# Fitting a nanobody to the helix and loop surface of CbiT

The site posed a problem of mixed chemistry. Proline rings and an exposed phenylalanine offered nonpolar surface, but they lay among lysines, a glutamate and backbone groups that need water or a polar partner. A binder had to cover the former while accommodating the latter.

The target was CbiT, the decarboxylating subunit of precorrin-6Y C5,15-methyltransferase from Tindallia: MTKQEIRWIALAMLQIQPGMTALDLGCGSGSLTVEMARMTSPEKVYAMEHKKEALEVTRRNLERFRLTGVNLMEVRAEDRLQQLPALDRVFIGGSGGALEDILCQLTPKLKPDSRIVMTAVTLETIAQAKVLLQQEPFANLTILQTGITRYVRRVGYNMAQAENPVMIFGAETNFL

The starting nanobody was: EVQLVESGGGLVQAGGSLRLSCVASGITVETAQLAWYRQPPGNERDWVATIVRRFTFYADSVKGRFTVSRDNAKNTLYLQMNSLEPEDTATYYCWDLTNEIWGQGTLVTVSS

This is the structural model for those sequences.
Amino acid sequence: MTKQEIRWIALAMLQIQPGMTALDLGCGSGSLTVEMARMTSPEKVYAMEHKKEALEVTRRNLERFRLTGVNLMEVRAEDRLQQLPALDRVFIGGSGGALEDILCQLTPKLKPDSRIVMTAVTLETIAQAKVLLQQEPFANLTILQTGITRYVRRVGYNMAQAENPVMIFGAETNFL
Amino acid sequence: EVQLVESGGGLVQAGGSLRLSCVASGITVETAQLAWYRQPPGNERDWVATIVRRFTFYADSVKGRFTVSRDNAKNTLYLQMNSLEPEDTATYYCWDLTNEIWGQGTLVTVSS
């Protein structure tokens, strides 16, 4: 589940332009999928989610915003990556312990000058992402740590609610 | 006009070898991002291998048995297939990632 502030940062890092093909891996409720479809076009967006209930939420959100034509796939990330077209922009919201497999399968699908943005919360995933995204053909690795504290209304007062820190990795491809 | 023409398919016994060719025109194989896919009978098209510049990538099912390569002088992409198994039976396609162009395919049948 991608928080609003993390979505804003991820979209800014992705820099999706009209005509680009975009992938939302682990799309959850589809908030990022909706934004991707607005930045390019629905038929250029692929969204993968293995949880049927979450994908149904995504479908309903796309219908509410009249973004028909998005390619919704009820699959685990590692199962159908071979069937994707060439990709310009990829968001990885969660790897489920399969990050190396995901990146290995994605890399042959990445266009020159494509970008990957991913989030990570566990030390194990953070360490793995750093190692994998530092290797060719990835380049220009950017690493951010974010912490969000919301003040939520309780009966008679506003109370701080700290959210888990999230690491954001951004990388480009360079096949030269 | 980008065109890809595959050849080299045929009938082979299990354990045997074949080399497929994909002759390209309208692109330069040396710098293009090219891939091999295969479509088993009655199934979806599966990714096999990709080559771009000095990088090669392989599906797990073919690692160690298949090798993608190219001959820049002939502007041709190759797929060397060794230790063939009946599961490798499929129509094999060459694909240009950038232009999203497919070849016509070449049939490989591996008999037991």

Residues are numbered sequentially along each chain, not by an antibody scheme. All structures were computed, and each effect on binding was a prediction drawn from the modelled interface, never a measurement. Each candidate was compared with the parent sequence, meaning the best design up to that point.

## 1. F57R

The binder's Phe57, in CDR2, lay against Thr107, Pro108 and Phe175 of the target. Replacing it with arginine was predicted to be strongly deleterious. The model could not place the candidate reliably, probably because a flexible, charged side chain was a poor substitute for a flat ring on this largely nonpolar patch.

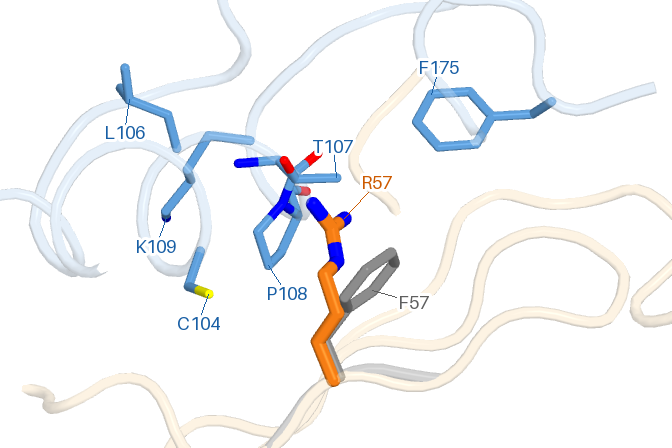
F57R overlaid on the parent pose near target Thr107, Pro108 and Phe175, with the old side chain gray, the new one orange and target residues blue. In every panel, a dashed line is a polar contact in that particular model; only those that persist from model to model count as bonds in the text.

## 2. Q33T/F57L

In the binder's CDR1, Gln33 hydrogen-bonded to the target backbone at Pro108 and Leu110, while Phe57 covered Thr107, Pro108 and Phe175. The pair of changes was predicted to be strongly deleterious, and no dependable binding mode emerged. Threonine may have been too short to reach the backbone, and leucine lacks an aromatic face, but their effects could not be separated.

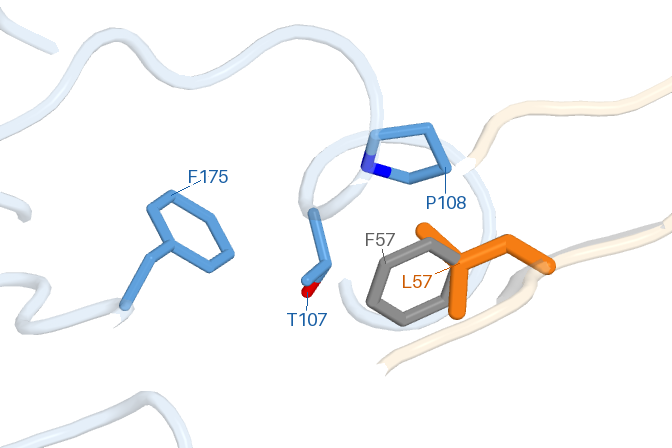
F57L superimposed on the parent pose, with target Thr107, Pro108 and Phe175.

## 3. T50F/F55Y

Both changes fell in the binder's CDR2, where Thr50 touched the target's Pro108 and Phe55 rested on Glu136, Pro137 and Phe175. The prediction for the pair was deleterious, with the docking left uncertain. A ring at position 50 may have crowded Pro108, or the new hydroxyl at 55 may have lacked a partner.

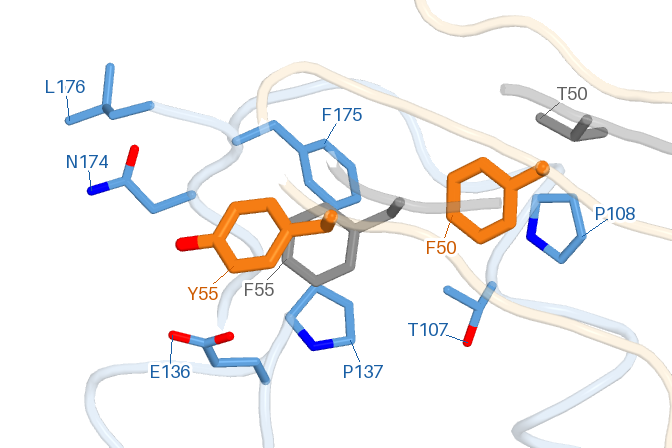
T50F/F55Y beside target Pro108, Glu136, Pro137 and Phe175.

## 4. L97Y/E100W

In the binder's CDR3, Leu97 contacted the target's Ala86 and Lys109, and Glu100 only grazed Pro85 and Ala86. Installing aromatics at both positions was predicted to be strongly deleterious. The complex had no trustworthy arrangement. Excess bulk was a plausible cause, although neither ring could be blamed individually.

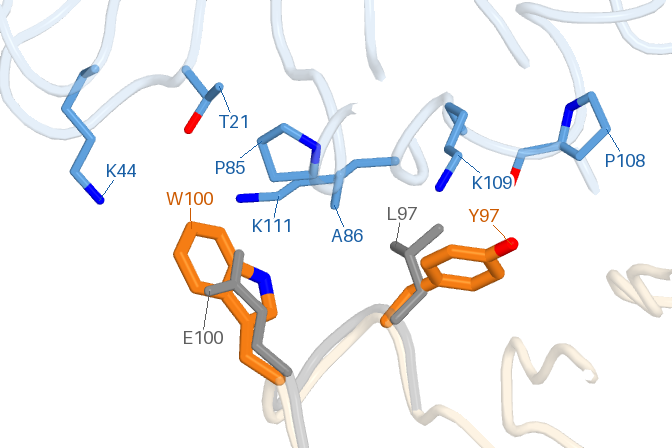
L97Y/E100W laid onto the parent pose near target Pro85, Ala86 and Lys109.

## 5. R54N

Arg54 of the binder's CDR2 formed a salt bridge with Glu136, in a target loop. Asparagine here was predicted to be deleterious, and the binder's position became uncertain. A short, neutral amide has neither arginine's reach nor its charge, so loss of the ion pair was the likely explanation.

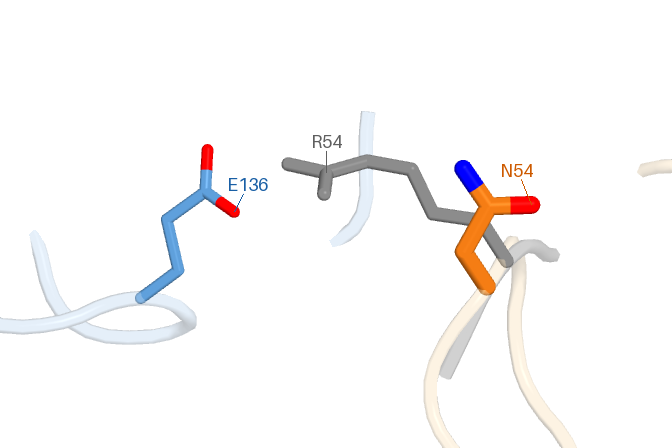
R54N and target Glu136.

## 6. T56I/L97P

The binder's Thr56, in CDR2, had no consistent contact with the target, whereas Leu97 touched Ala86 and Lys109. Together the changes were predicted to be beneficial, and this candidate became the parent sequence.

Ile56 likewise found no lasting partner. Pro97 kept the contact with Ala86 but not Lys109, and the binder's Arg53 gained one with the target's Leu176. Proline may have stiffened CDR3, or isoleucine may have steadied the strand between Phe55 and Phe57. Neither change was tested alone.

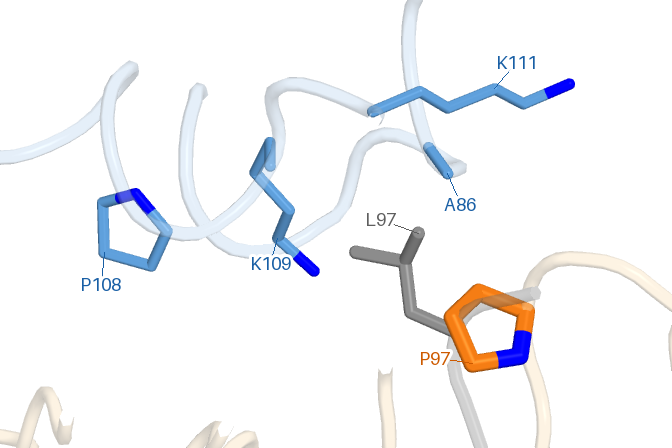
L97P near target Ala86 and Lys109.

## 7. F57G

Glycine removed the binder side chain that spanned the target's Thr107, Pro108 and Phe175. The predicted effect was strongly deleterious, with no convincing placement of the nanobody. Since glycine introduced neither charge nor bulk, the result suggested that the ring itself mattered, though a looser backbone may have contributed.

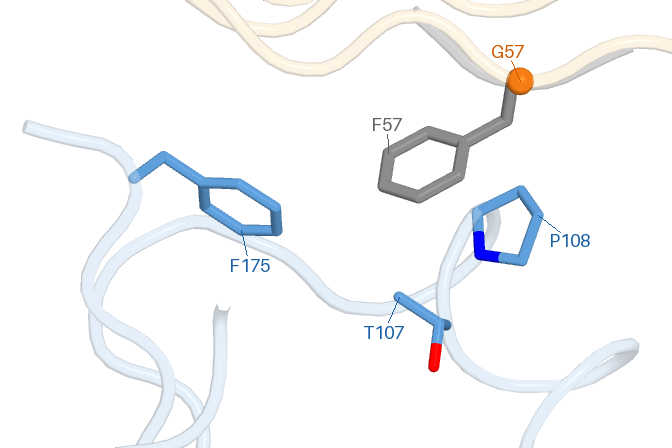
F57G overlaid on the parent pose, facing target Thr107, Pro108 and Phe175.

## 8. T98I

Thr98, in the binder's CDR3, made no persistent contact with the target. Isoleucine was predicted to be beneficial and joined T56I/L97P in the parent sequence. The new side chain leaned against Lys111, in a target loop. Lysine carries its charge at the end of a hydrocarbon stem, and isoleucine, branched like threonine but larger and nonpolar, probably made use of that stem.

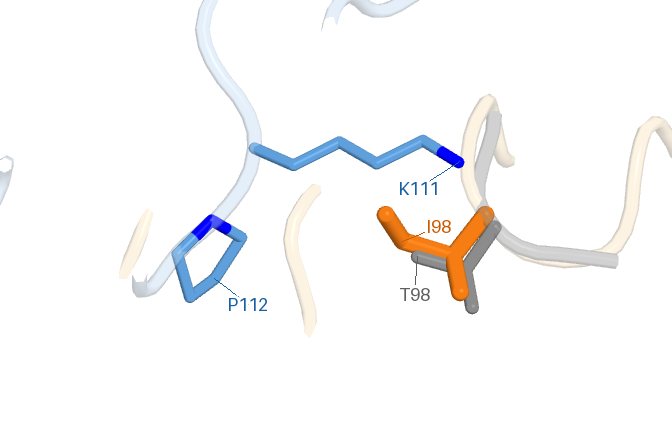
T98I beside target Lys111 and Pro112.

## 9. F55A/P97E

The binder's Phe55 covered the target's Glu136, Pro137 and Phe175, while Pro97 by now only brushed Ala86. This combination was predicted to be deleterious.

Ala55 retained only the contact with Phe175, and Glu97 formed a salt bridge with the target's Lys109. Elsewhere, the binder's Thr50 gained contact with Pro108, and its Arg54 made a hydrogen bond between its own backbone and that of Leu176 but lost the salt bridge to Glu136. The new contacts apparently did not repay what was lost around Glu136 and Pro137, although removing the proline could also have mattered.

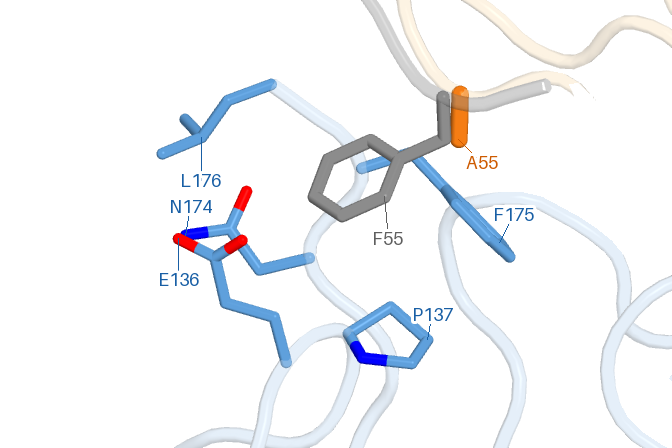
F55A with target Glu136, Pro137 and Phe175.

## 10. R54Q

In the current parent sequence, the binder's Arg54 paired with the target's Glu136, lay against Leu176 and hydrogen-bonded to that residue's backbone. Glutamine was predicted to be strongly deleterious, leaving the binding mode unresolved. It is longer than asparagine and can also donate hydrogen bonds, so the missing positive charge looked like the shared weakness.

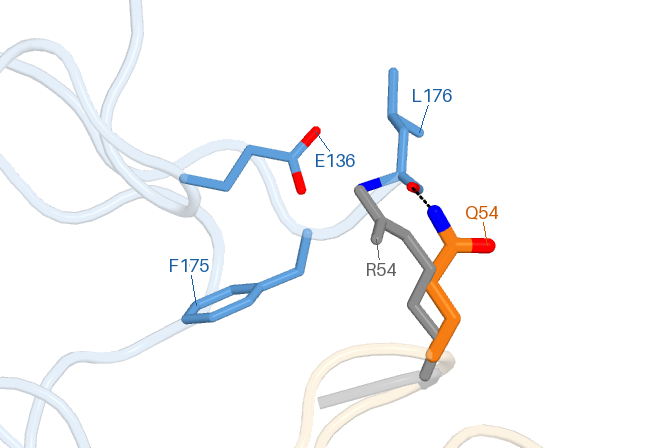
R54Q near target Glu136, Phe175 and Leu176.

## 11. R54I

Isoleucine next replaced the binder's Arg54, the partner of the target's Glu136 and Leu176. A strongly deleterious effect was predicted, and the model settled on no reliable complex. Isoleucine might suit a neighboring leucine, but its side chain offers neither a salt bridge nor a hydrogen bond. As with the amides, Glu136 presumably lost its counter-charge.

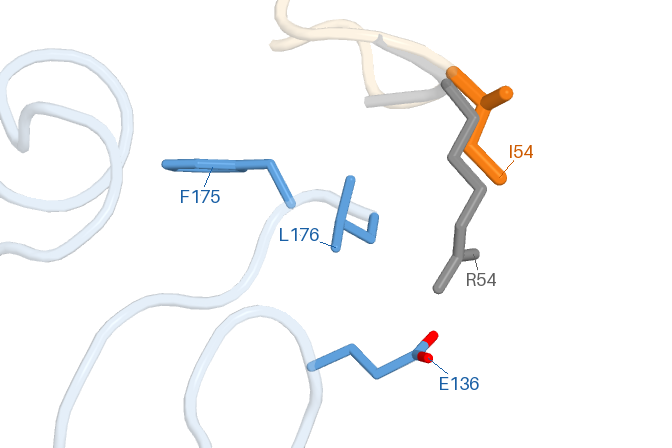
R54I superimposed on the parent pose, with target Glu136, Phe175 and Leu176.

## 12. I98K

The binder's Ile98 rested against the target's Lys111. Lysine in its place was predicted to be strongly deleterious, and the candidate could not be docked with confidence. The change exchanged a compact hydrophobe for a flexible cation next to another cation, so both repulsion and poorer packing were plausible.

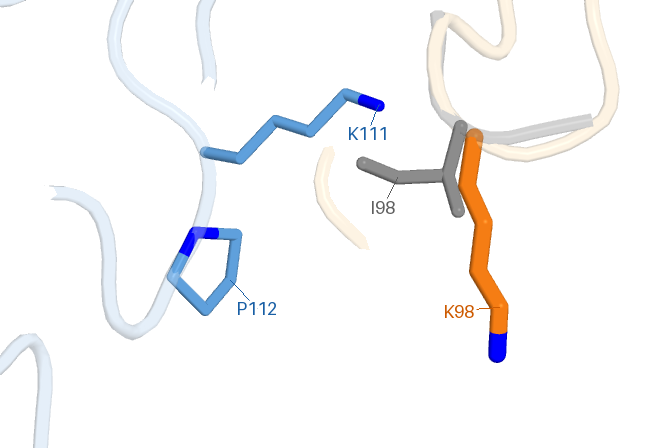
I98K laid onto the parent pose near target Lys111 and Pro112.

## 13. W95Y

Trp95, at the base of the binder's CDR3, had no regular partner on the target. The change to tyrosine was predicted to be beneficial and was carried into the parent sequence. Tyr95 had no such partner either, so the contacts did not explain the gain. A smaller ring may have let the loop sit more favorably, but that was conjecture.

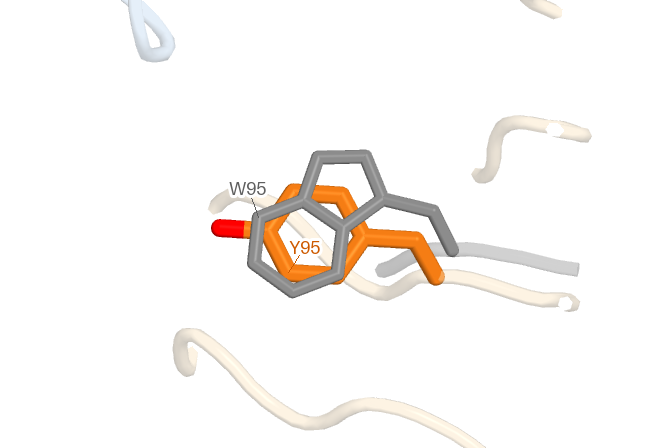
W95Y, with no target residue close enough to be drawn.

## 14. F57P

Proline replaced the binder's Phe57, which still lay across the target's Thr107, Pro108 and Phe175. This was predicted to be strongly deleterious, and no credible pose was found. Proline's small ring folds back onto the backbone and probably could not cover the same patch. It may also have distorted the local strand.

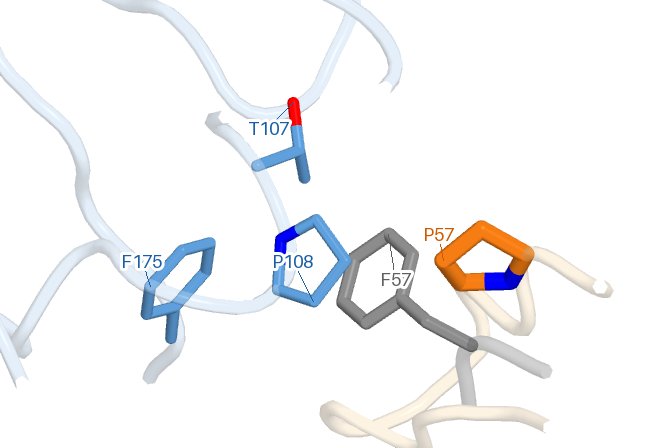
F57P with target Thr107, Pro108 and Phe175.

## 15. F55Y/I98D

The binder's Phe55 contacted the target's Glu136, Pro137 and Phe175, and its Ile98 contacted Lys111. For the two changes together, the prediction was strongly deleterious, with the interface poorly defined. Aspartate might have been expected to pair with Lys111, but it gave up isoleucine's nonpolar surface. Tyr55 had also appeared in an earlier unfavorable pair, so either change could have been responsible.

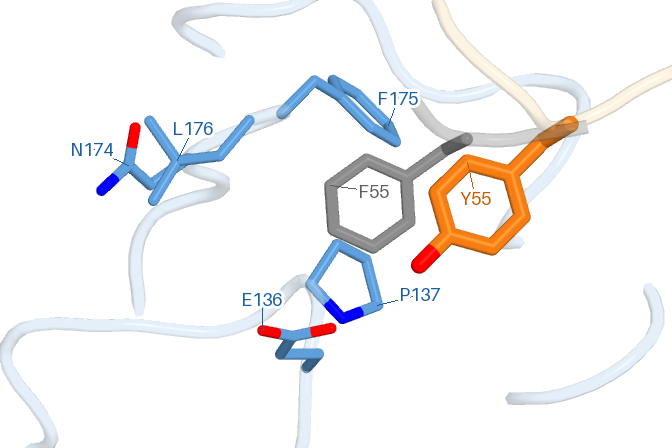
F55Y beside target Glu136, Pro137 and Phe175.

## 16. F57L/I98V

Both changes kept nonpolar character while trimming binder side chains: Phe57, against the target's Thr107, Pro108 and Phe175, and Ile98, against Lys111. The candidate was predicted to be strongly deleterious and had no well-supported orientation. Given the other results at position 57, loss of the aromatic ring was the likelier cause, but the shorter valine could not be excluded.

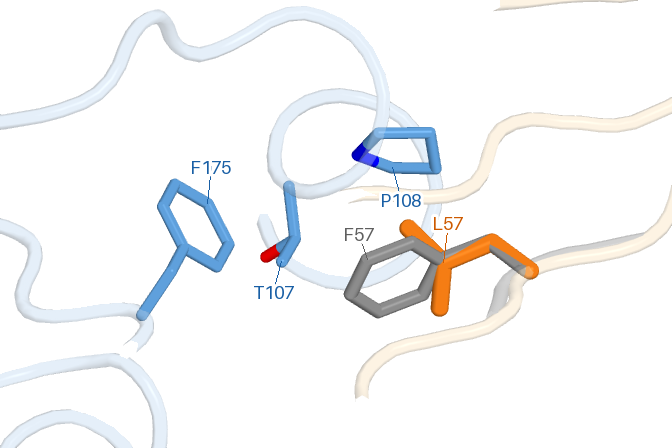
F57L overlaid on the parent pose near target Thr107, Pro108 and Phe175.

## The resulting design and what the site favored

The best design was candidate 13, carrying T56I/W95Y/L97P/T98I. It was predicted to be much better than the starting nanobody, although its modelled interface was only moderately confident.

Its sequence was: EVQLVESGGGLVQAGGSLRLSCVASGITVETAQLAWYRQPPGNERDWVATIVRRFIFYADSVKGRFTVSRDNAKNTLYLQMNSLEPEDTATYYCYDPINEIWGQGTLVTVSS

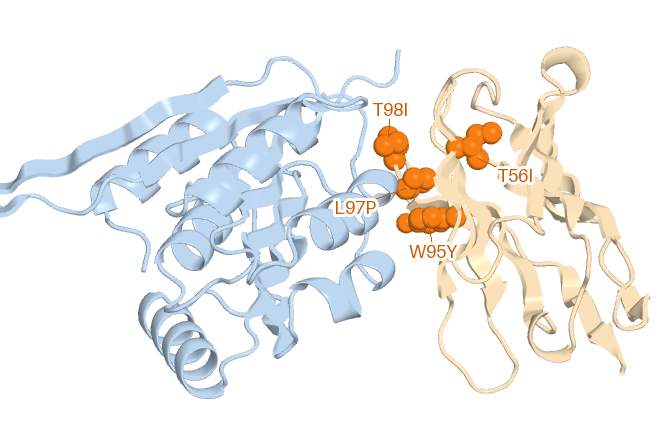
The whole final complex, with the target pale blue, the binder pale orange and side chains that differ from the start as orange spheres.

The predictions favored an interface built around the binder's CDR2. Phenylalanine was preferred at 57, spanning the target's Thr107, Pro108 and Phe175, and every candidate that replaced it fared much worse. Arginine was preferred at 54, where it met Glu136 and Leu176. Phe55, over Glu136, Pro137 and Phe175, also looked worth keeping, though it was only changed in pairs.

Around this core, the binder's Val52 and Arg53 helped cover the target's Phe175, and Trp47 lay against Gln82 and Pro108. Binder Gln33 and Tyr37 supplied hydrogen bonds to the Leu110 backbone and to Lys109, respectively. None of these was tested alone.

In the binder's CDR3, the predictions favored nonpolar isoleucine at 98 against the target's Lys111, and tyrosine over tryptophan at 95. Pro97 was supported only together with Ile56. The predictions argued against losing the aromatic ring at 57 or the positive charge at 54, placing a cation at 98, and adding large aromatics at 97 and 100 together. Candidates that offered acids to the target's lysines also fell short, though each carried a second change.